Researcher: The target is a Sel1 repeat family protein from Verrucomicrobiota, with this sequence: MKSKCLSSPWMKPTRWCLIMLVCLMNACSNDSSPTGISDAESLEKLARSGDSAAQNQWGFNLFNGYGVAKNPEEGLHWIQKAADQNFAKAQYNLALFHQDGKGVELDLVKAFEFMLKAGRKGLPEAEAALGFMYERGQGIKSDITEALYWYRQAATHEGPCRKSVDHFKANLLPQREEQYLYGDRDAQYMLGRIYETGKKGVFINIEEAVRWYEDAAVRGDTASQARLAVLYGIEGKPFIDKQLGYAWAKIAYESSPNAQMKKPYDALQYLLSPAEKSMGDSMCETLKELVTYNLKDLDLAP

The starting design is a 79-residue minibinder: MAALVRLLRRSLPITIARFGDIIAALERDPGNEEIQERYARAKGLIERQQAALAPFEEILAEINRERRANGIPPEDSDD

Structure prediction before any mutation:
């Protein structure tokens, strides 16, 4: 049976799973995960005592059979208990279960309702999902103004150790040149797409699109890197820069060597003279070091 | 060229601010080899990016001098 909510090429379930895992691994210093509890008996005990984070993790482990005998029905029950305590991650998980029909009947309206609860608590992946649900009319009437609002909430989240970062930003960055290092990359990519292509009620704004794509690209988003390659290197938007386009195309292809990334890379290799490629390779190495830094050092945040 | 320079101007201060976070983490756990490695990588990146930015800014400045001489707006105009 085909899932009615799974046809979107940019909102695949595996991408949302990856976002959830990254958020769990990159928790701020006030991490809410059940720290120091690694065995099933200790986690179960904490869940039974009413700890909502433990209830969500215990339910997830039961649902999937991680370290315990698989029991999806009991797993779902524990996740529901965590969601009833307004634990945002559990509400998000229930939204995904209803969206995909996992352990419950597929129900996009319920998926939206749970997603909204999690998003109102500021969970970045839920905010990004709300943007998508409003854009596509999944479980709610389509509304591009709401989609932009929720994508912006997700895209502009502050990182850990916020006081240090705010101090440097206040002294170093003009307001208009702000870069959102800890925002949701998928939401940043989606804002780029909306401003690049225009939606009903949204004017095309290539400069805005490029800024959003750049925020995601320096953080390793290969789709955004590929769009920048095409925009700068081939389409000339906001202006032609074949060398920068080549640099982004090379980064994207080396990171994800597939046909989608190969096309702009091959085209730009053909279009550039040897001298232009040499400058593009220099730009590529400069940018690649920045991308590698952002990928590695974000993963080690306390 | 203007786009690269603009991107580096935005990214480098954020990289420097995150270096402060790495320093704070190292102060909390000075013997942590993983954090020591992050410190070395971040310091090296900042030095290399600063060194790379100057030649790109020089090229952009020359482009903009030629454009001004021909009555064309600068490539990186914030006007």
């Amino acid at each position: 049976m085909k899932s009615k909510c799974l046809s979107s090429p940019w909102m695949k379930p595996t991408r949302w799973c990856l976002i959830m895992l990254v958020c769990l691994m990159n928790a701020c210093s006030n991490d809410s995960s059940p720290t120091g509890i690694s065995d099933a008996e200790s986690l179960e005990k904490l869940a039974r005592s009413g700890d909502s984070a433990a209830q969500n993790q215990w339910g997830f482990n039961l649902f999937n059979g991680y370290g315990v005998a698989k029991n999806p029905e009991e797993g779902l029950h524990w996740i529901q208990k965590a969601a009833d305590q307004n634990f945002a991650k559990a509400q998000y998980n229930l939204a995904l279960f209803h969206q995909d029909g996992k352990g419950v009947e597929l129900d996009l309206v319920k998926a939206f309702e749970f997603m909204l609860k999690a998003g109102r608590k500021g969970l970045p992946e839920a905010e990004a999902a709300l943007g998508f649900m409003y854009e596509r009319g999944q479980g709610i009437k389509s509304d591009i103004t709401e989609a932009l609002y929720w994508y912006r909430q997700a895209a502009t989240h502050e990182g850990p150790c916020r006081k240090s970062v705010d101090h440097f930003k206040a002294n170093l960055l003009p307001q208009r040149e702000e870069q959102y290092l800890y925002g949701d990359r998928d939401a940043q990519y989606m804002l780029g797409r909306i401003y690049e292509t225009g939606k009903k009620g949204v004017f095309i704004n290539i400069e805005e699109a490029v800024r959003w794509y750049e925020d995601a690209a320096v953080r390793g988003d290969t789709a955004s890197q590929a769009r920048l390659a095409v925009l700068y290197g081939i389409e000339g938007k906001p202006f032609i820069d074949k060398q920068l386009g080549y640099a982004w195309a090379k980064i994207a292809y080396e990171s994800s060597p597939n046909a989608q990334m190969k096309k702009p890379y091959d085209a730009l290799q053909y279009l550039l003279s040897p001298a232009e490629k040499s400058m593009g390779d220099s730009m590529c190495e400069t940018l690649k070091e920045l991308v590698t830094y952002n990928l590695k050092d974000l993963d080690l945040a306390p | 060229m203007a786009a690269l320079v603009r991107l580096l101007r935005r990214s480098l201060p954020i990289t420097i601010a995150r270096f402060g976070d790495i320093i704070a983490a190292l102060e909390r756990d000075p013997g942590n080899e993983e954090i020591q490695e992050r410190y070395a990588r971040a310091k090296g990146l900042i030095e290399r990016q600063q060194a790379a930015l100057a030649p790109f800014e020089e090229i952009l400045a020359e482009i903009n001098r030629e454009r001004r001489a021909n009555g064309i707006p600068p490539e990186d105009s914030d006007d």

Where does it sit?

Modeller: On a mostly helical site. Binder helix 1 meets the target's Glu214, Val218, Leu244 and Met283, while helix 2 runs along Glu289, Leu290, Tyr293 and Asp297. Every three-digit residue number belongs to the target. All structures and outcomes here are computed, and none is measured. Each step modifies the template, meaning the best design so far.

Researcher: What does Phe19→Leu do in helix 1?

Modeller: Phe19 only grazes the target's Tyr293. The substitution is predicted to boost binding greatly, and it enters the template. Leu19 has no lasting target contact, but the binder shifts and its Ala17 reaches Lys169. Removing a bulky ring may let the helix settle better.

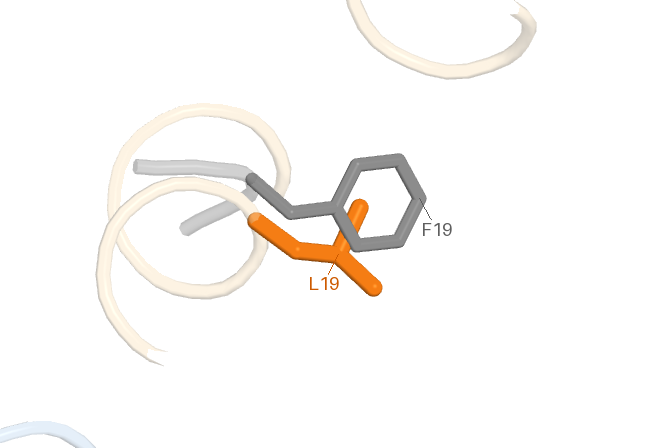
Phe19→Leu, with the old side chain gray and the new one orange; target residues, blue in close-ups, are too distant to appear here. Each close-up shows one of several predicted models, with close polar atoms joined by dashes; only those that persist from model to model count as bonds in the text.

Researcher: And Ile59→Leu, in helix 2?

Modeller: Ile59 rests against the target's Met279. Leucine is predicted to diminish binding, so isoleucine stays. The Met279 contact survives, while Ala17 loses Lys169. Side-chain branching may matter, though the local contacts don't explain the drop.

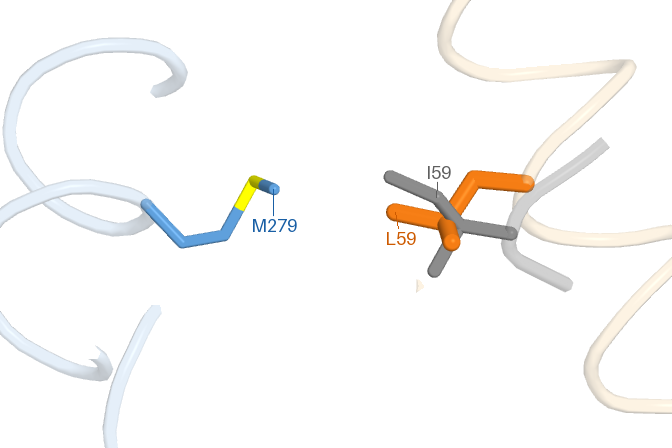
Ile59→Leu beside the target's Met279.

Researcher: What about Ile14→Lys?

Modeller: From helix 1, Ile14 touches the target's Leu173, Glu177 and Leu181. Predicted binding is essentially unchanged, and the template keeps isoleucine. Lys14 just brushes Tyr182 and Asp215. The binder's Arg18 gains Tyr182, perhaps offsetting contacts lost here and at Ser11 and Ala17.

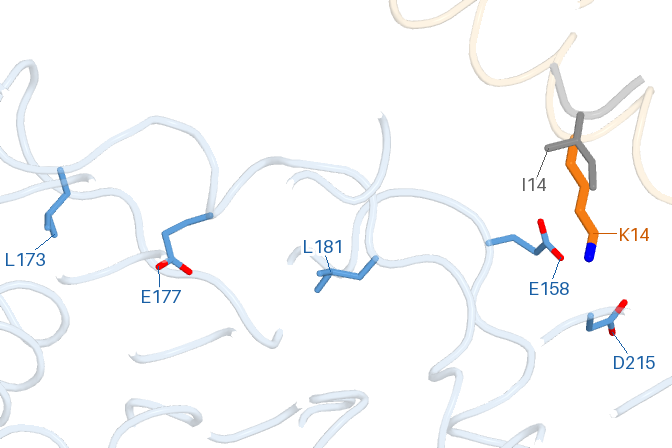
Ile14→Lys with the target's Leu173, Glu177, Leu181 and Asp215.

Researcher: Suppose helix 1 takes Arg6→Glu, Leu7→Glu and Arg18→Phe together.

Modeller: Arg6 forms a salt bridge with the target's Glu214, near Arg211. Leu7 lies against Glu214 and Val218, and Arg18 touches Leu181 and pairs with Asp297. The combination is predicted to diminish binding sharply and is discarded. The binder can no longer be placed reliably. Removing salt bridges and putting acids beside Glu214 are plausible causes, but no substitution can be singled out.

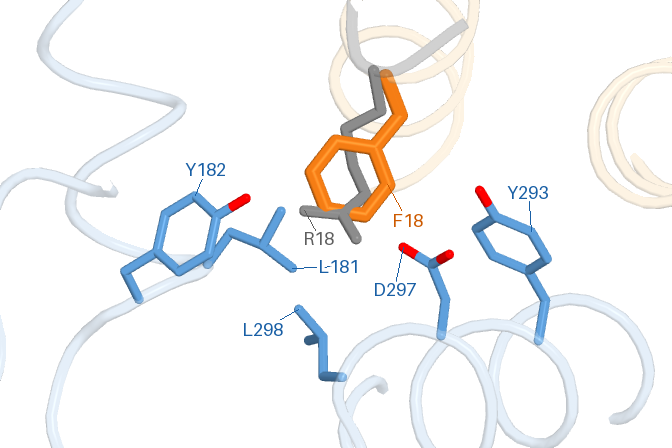
Arg18→Phe, laid onto the earlier pose, with the target's Leu181, Tyr182 and Asp297.

Researcher: How does Leu45→Arg fare?

Modeller: Leu45, in helix 2, nestles among the target's Glu289, Leu290 and Tyr293. Arginine is predicted to diminish binding greatly, leaving the template as it is. No dependable arrangement emerges. Despite the nearby glutamate, this patch probably needs a compact hydrophobic side chain.

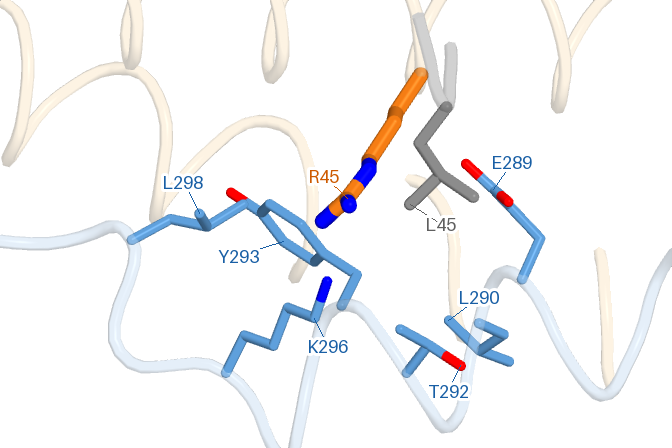
Leu45→Arg among the target's Glu289, Leu290, Tyr293 and Lys296.

Researcher: And Leu45→Ile?

Modeller: Leucine starts with those same neighbours. Its isomer is predicted to diminish binding too, less severely, so Leu45 remains. In a shifted pose, Ile45 keeps Glu289 and Tyr293 but misses Leu290. Hydrophobicity alone seems insufficient, and branching nearer the backbone may fit this surface less well.

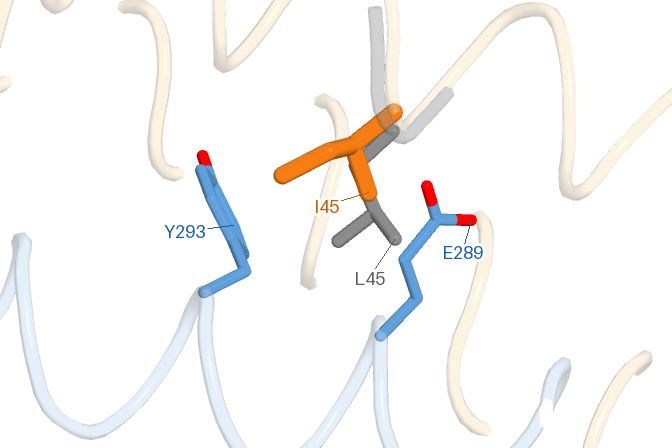
Leu45→Ile by the target's Glu289 and Tyr293, with the old binder laid onto the new pose.

Researcher: What happens with Arg6→Glu, Leu7→Phe and Arg41→Val?

Modeller: Arg6 pairs with the target's Glu214, and Leu7 touches Glu214 and Val218. Arg41, in helix 2, leans on Tyr293 near Lys296. Together the substitutions are predicted to diminish binding steeply, and none is kept. The binder's placement becomes uncertain. Charge repulsion at position 6, crowding at 7 or shorter reach at 41 could each contribute.

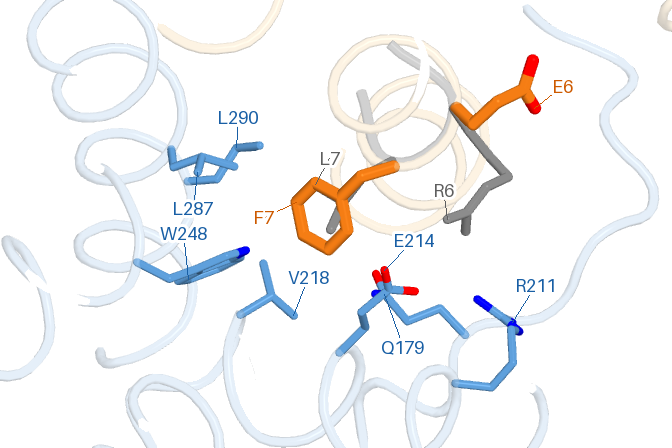
Leu7→Phe and Arg6→Glu with the target's Arg211, Glu214, Val218 and Trp248.

Researcher: What does Arg41→Tyr do alone?

Modeller: Arg41 contacts the target's Tyr293, close to the similarly charged Lys296. Tyrosine is predicted to diminish binding, so arginine stays. Tyr41 still meets Tyr293, but the binder moves: Leu7 loses Glu214, and Arg38 loses its salt bridge to Asp297. Those losses may outweigh any relief from repulsion.

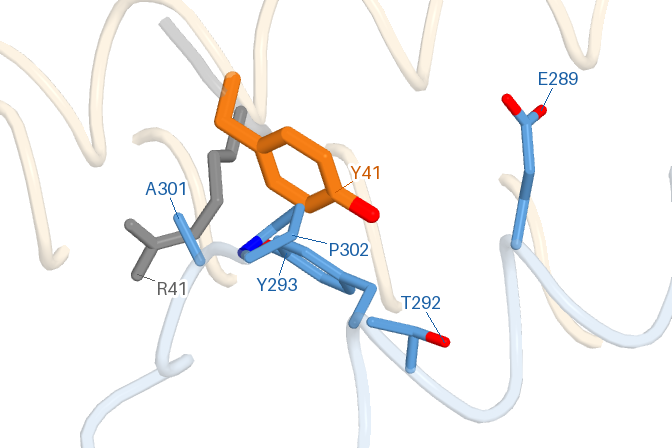
Arg41→Tyr near the target's Glu289, Thr292 and Tyr293, with the old binder laid onto the new pose.

Researcher: Consider Ala3→Arg, Arg18→Met and Ala52→Leu.

Modeller: In helix 1, Ala3 touches the target's Tyr232, and Arg18 meets Leu181 and Asp297. Ala52, in helix 2, skims Thr286. This set is predicted to diminish binding greatly and is dropped. With no trustworthy pose, the cause stays open. Larger residues may not fit where the alanines sit, and methionine cannot replace Arg18's salt bridge.

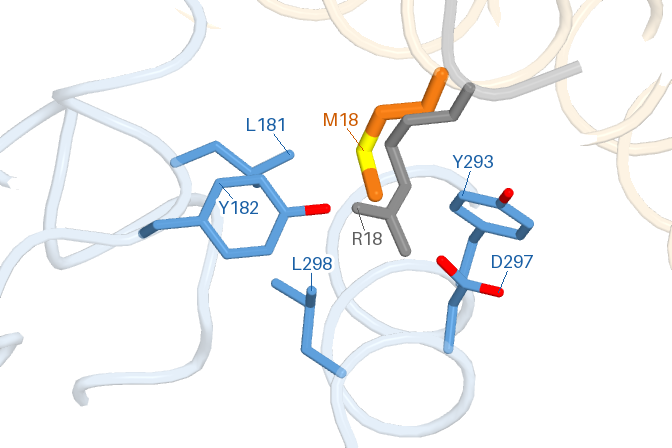
Arg18→Met, laid onto the earlier pose, with the target's Leu181, Tyr182 and Asp297.

Researcher: How about Asp21→Leu, Ile22→Lys and Phe56→Ser?

Modeller: In helix 1, Asp21 pairs with the target's Lys169 near Asp166, and Ile22 grazes Tyr293. Phe56, in helix 2, covers Met283 and Thr286. The step is predicted to diminish binding, so the template stands. The binder repositions, with Leu21 against Glu177 and Leu181, and Lys22 pairing with Glu178 and hydrogen bonding to Leu298's backbone. Ser56 has no stable partner, and Leu4 loses Leu244. Lost hydrophobic contact may outweigh the gains, though the effects cannot be separated.

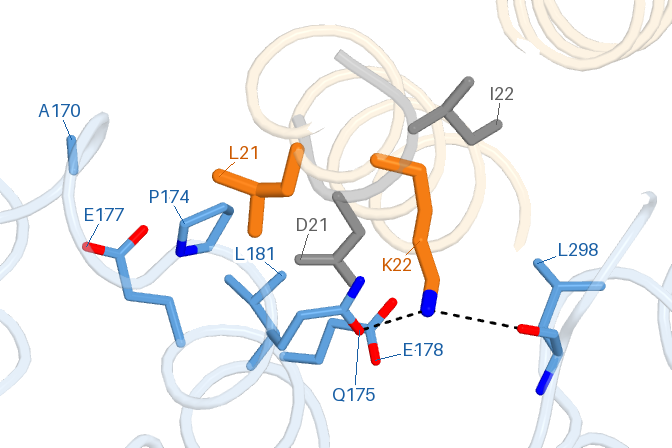
Asp21→Leu and Ile22→Lys with the target's Glu177, Glu178, Leu181 and Leu298, the old binder laid onto the new pose.

Researcher: And Ser77→Ala?

Modeller: Ser77 sits in the binder's tail loop, without consistent target contact. Alanine is predicted to boost binding and joins Leu19 in the template. It makes no lasting contact either. Elsewhere, Arg6 comes against Arg211 and Ala17 leaves Lys169, which doesn't clearly explain the gain.

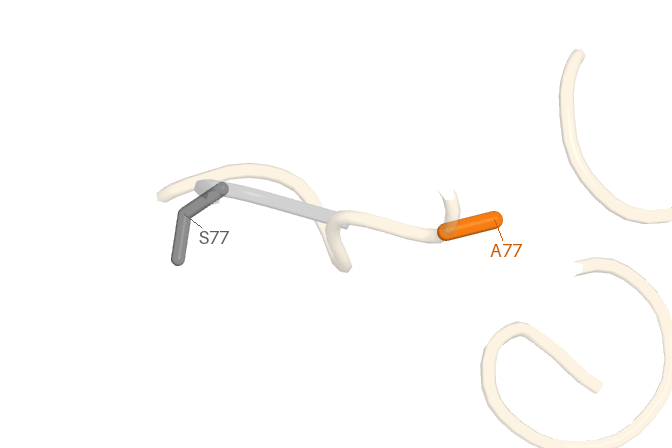
Ser77→Ala, with the old binder laid onto the new pose and no target residue near enough to draw.

Researcher: What follows from Leu4→Tyr, Arg6→Tyr and Gln49→Ile?

Modeller: In helix 1, Leu4 touches the target's Met283 and Leu287, while Arg6 meets Arg211 and pairs with Glu214. Gln49, in helix 2, brushes Thr286 and Leu290. Binding is predicted to stay about level, and the set is not adopted. In an altered pose, Tyr4 adds Leu244, Tyr6 disengages and Ile49 skims Thr286. Gains and losses may cancel, and in this combination a ring appears to fit at position 4.

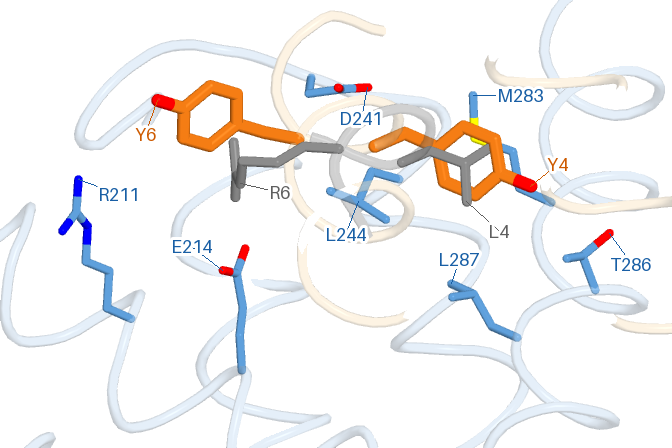
Leu4→Tyr and Arg6→Tyr with the target's Arg211, Glu214, Leu244, Met283 and Leu287.

Researcher: What about Met1→Asn, in the opening loop?

Modeller: Met1 lies against the target's Met283 and has a backbone hydrogen bond with Asp241. Asparagine is predicted to diminish binding sharply, so methionine is retained. Asn1 still touches Met283 and hydrogen bonds to Asp241, but the pose changes. A long nonpolar side chain may seat this end better, although such similar contacts hardly explain so large a drop.

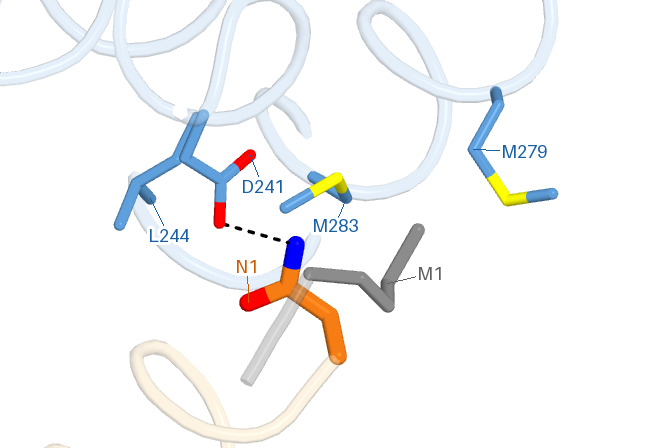
Met1→Asn with the target's Asp241, Leu244, Met279 and Met283.

Researcher: How do Thr15→Asp, Glu33→Pro and Pro55→Thr fare?

Modeller: Thr15, in helix 1, rests on the target's Tyr293. Glu33 and Pro55, in helix 2, have no regular target partners. The trio is predicted to boost binding and enters the template. Asp15 lightly touches Leu290 and Asn294, while Pro33 and Thr55 stay off the interface. The binder shifts, Met1 gains Met279, and Arg6 loses its Glu214 salt bridge. Proline generally suits a helix's start better than its interior, so helix 2 may benefit, but the credit belongs to the set.

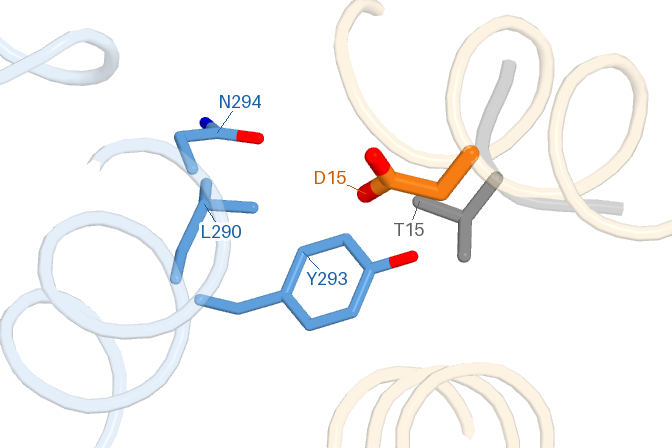
Thr15→Asp by the target's Leu290, Tyr293 and Asn294, with the old binder laid onto the new pose.

Researcher: And Arg9→Leu?

Modeller: Arg9, in helix 1, makes no persistent target contact. The substitution is predicted to diminish binding, so arginine stays. Leu9 also finds no partner, though the binder moves, bringing Leu7 to Leu287 and Arg18 to Tyr293. These contacts don't account for the loss.

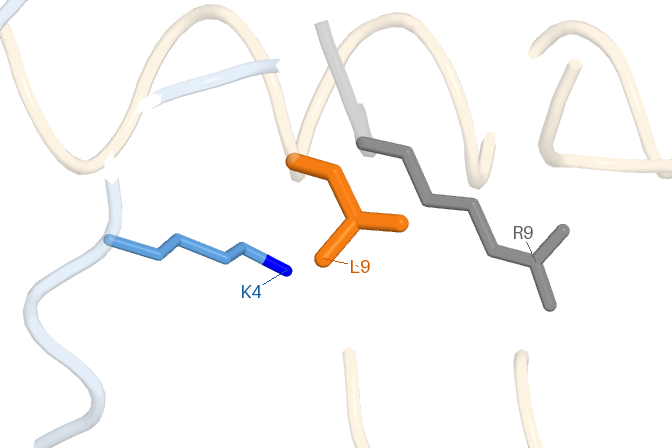
Arg9→Leu with the target's Lys4.

Researcher: Which design comes out best overall?

Modeller: The one carrying Thr15→Asp, Phe19→Leu, Glu33→Pro, Pro55→Thr and Ser77→Ala. Together they are predicted to boost binding greatly over the start, with a confidently modelled interface. Its sequence is: MAALVRLLRRSLPIDIARLGDIIAALERDPGNPEIQERYARAKGLIERQQAALATFEEILAEINRERRANGIPPEDADD

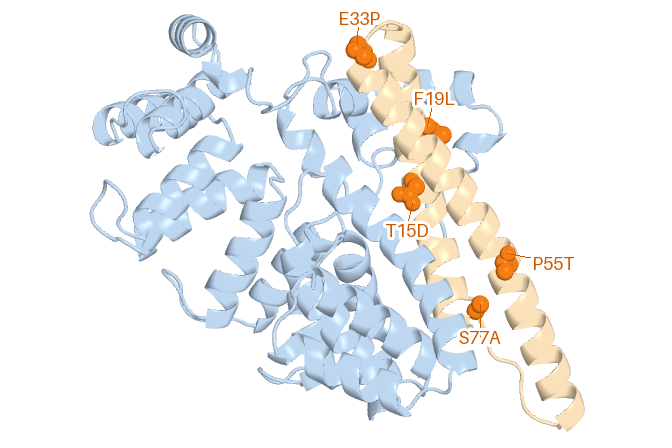
The whole final complex, with the target pale blue, the binder pale orange and side chains that differ from the start as orange spheres.

Researcher: So what does this target want from a binder?

Modeller: The predictions favor well-fitted hydrophobic side chains. The binder's Met1, Leu4, Phe56 and Ile59 cover the target's patch around Met279 and Met283, Ala3 meets Tyr232, Leu7 meets Val218, and Leu45 fits against Leu290 and Tyr293. Single substitutions support methionine at 1, leucine at 45, isoleucine at 59 and arginine at 41.

Around these, binder arginines meet target acids: Arg10 with Glu214 and Asp215, Arg38 with Asp297, and Arg48 with Glu289, though none is varied here. Arg18 lies against Tyr182 and hydrogen bonds to Asn294.

The predictions disfavor arginine or isoleucine at 45, asparagine at 1, leucine at 9, and the combinations that replace Leu7, Arg18 or Phe56. They favor preserving the central contacts while adjusting the periphery, since every retained substitution ends up touching the target lightly or having no consistent contact with it.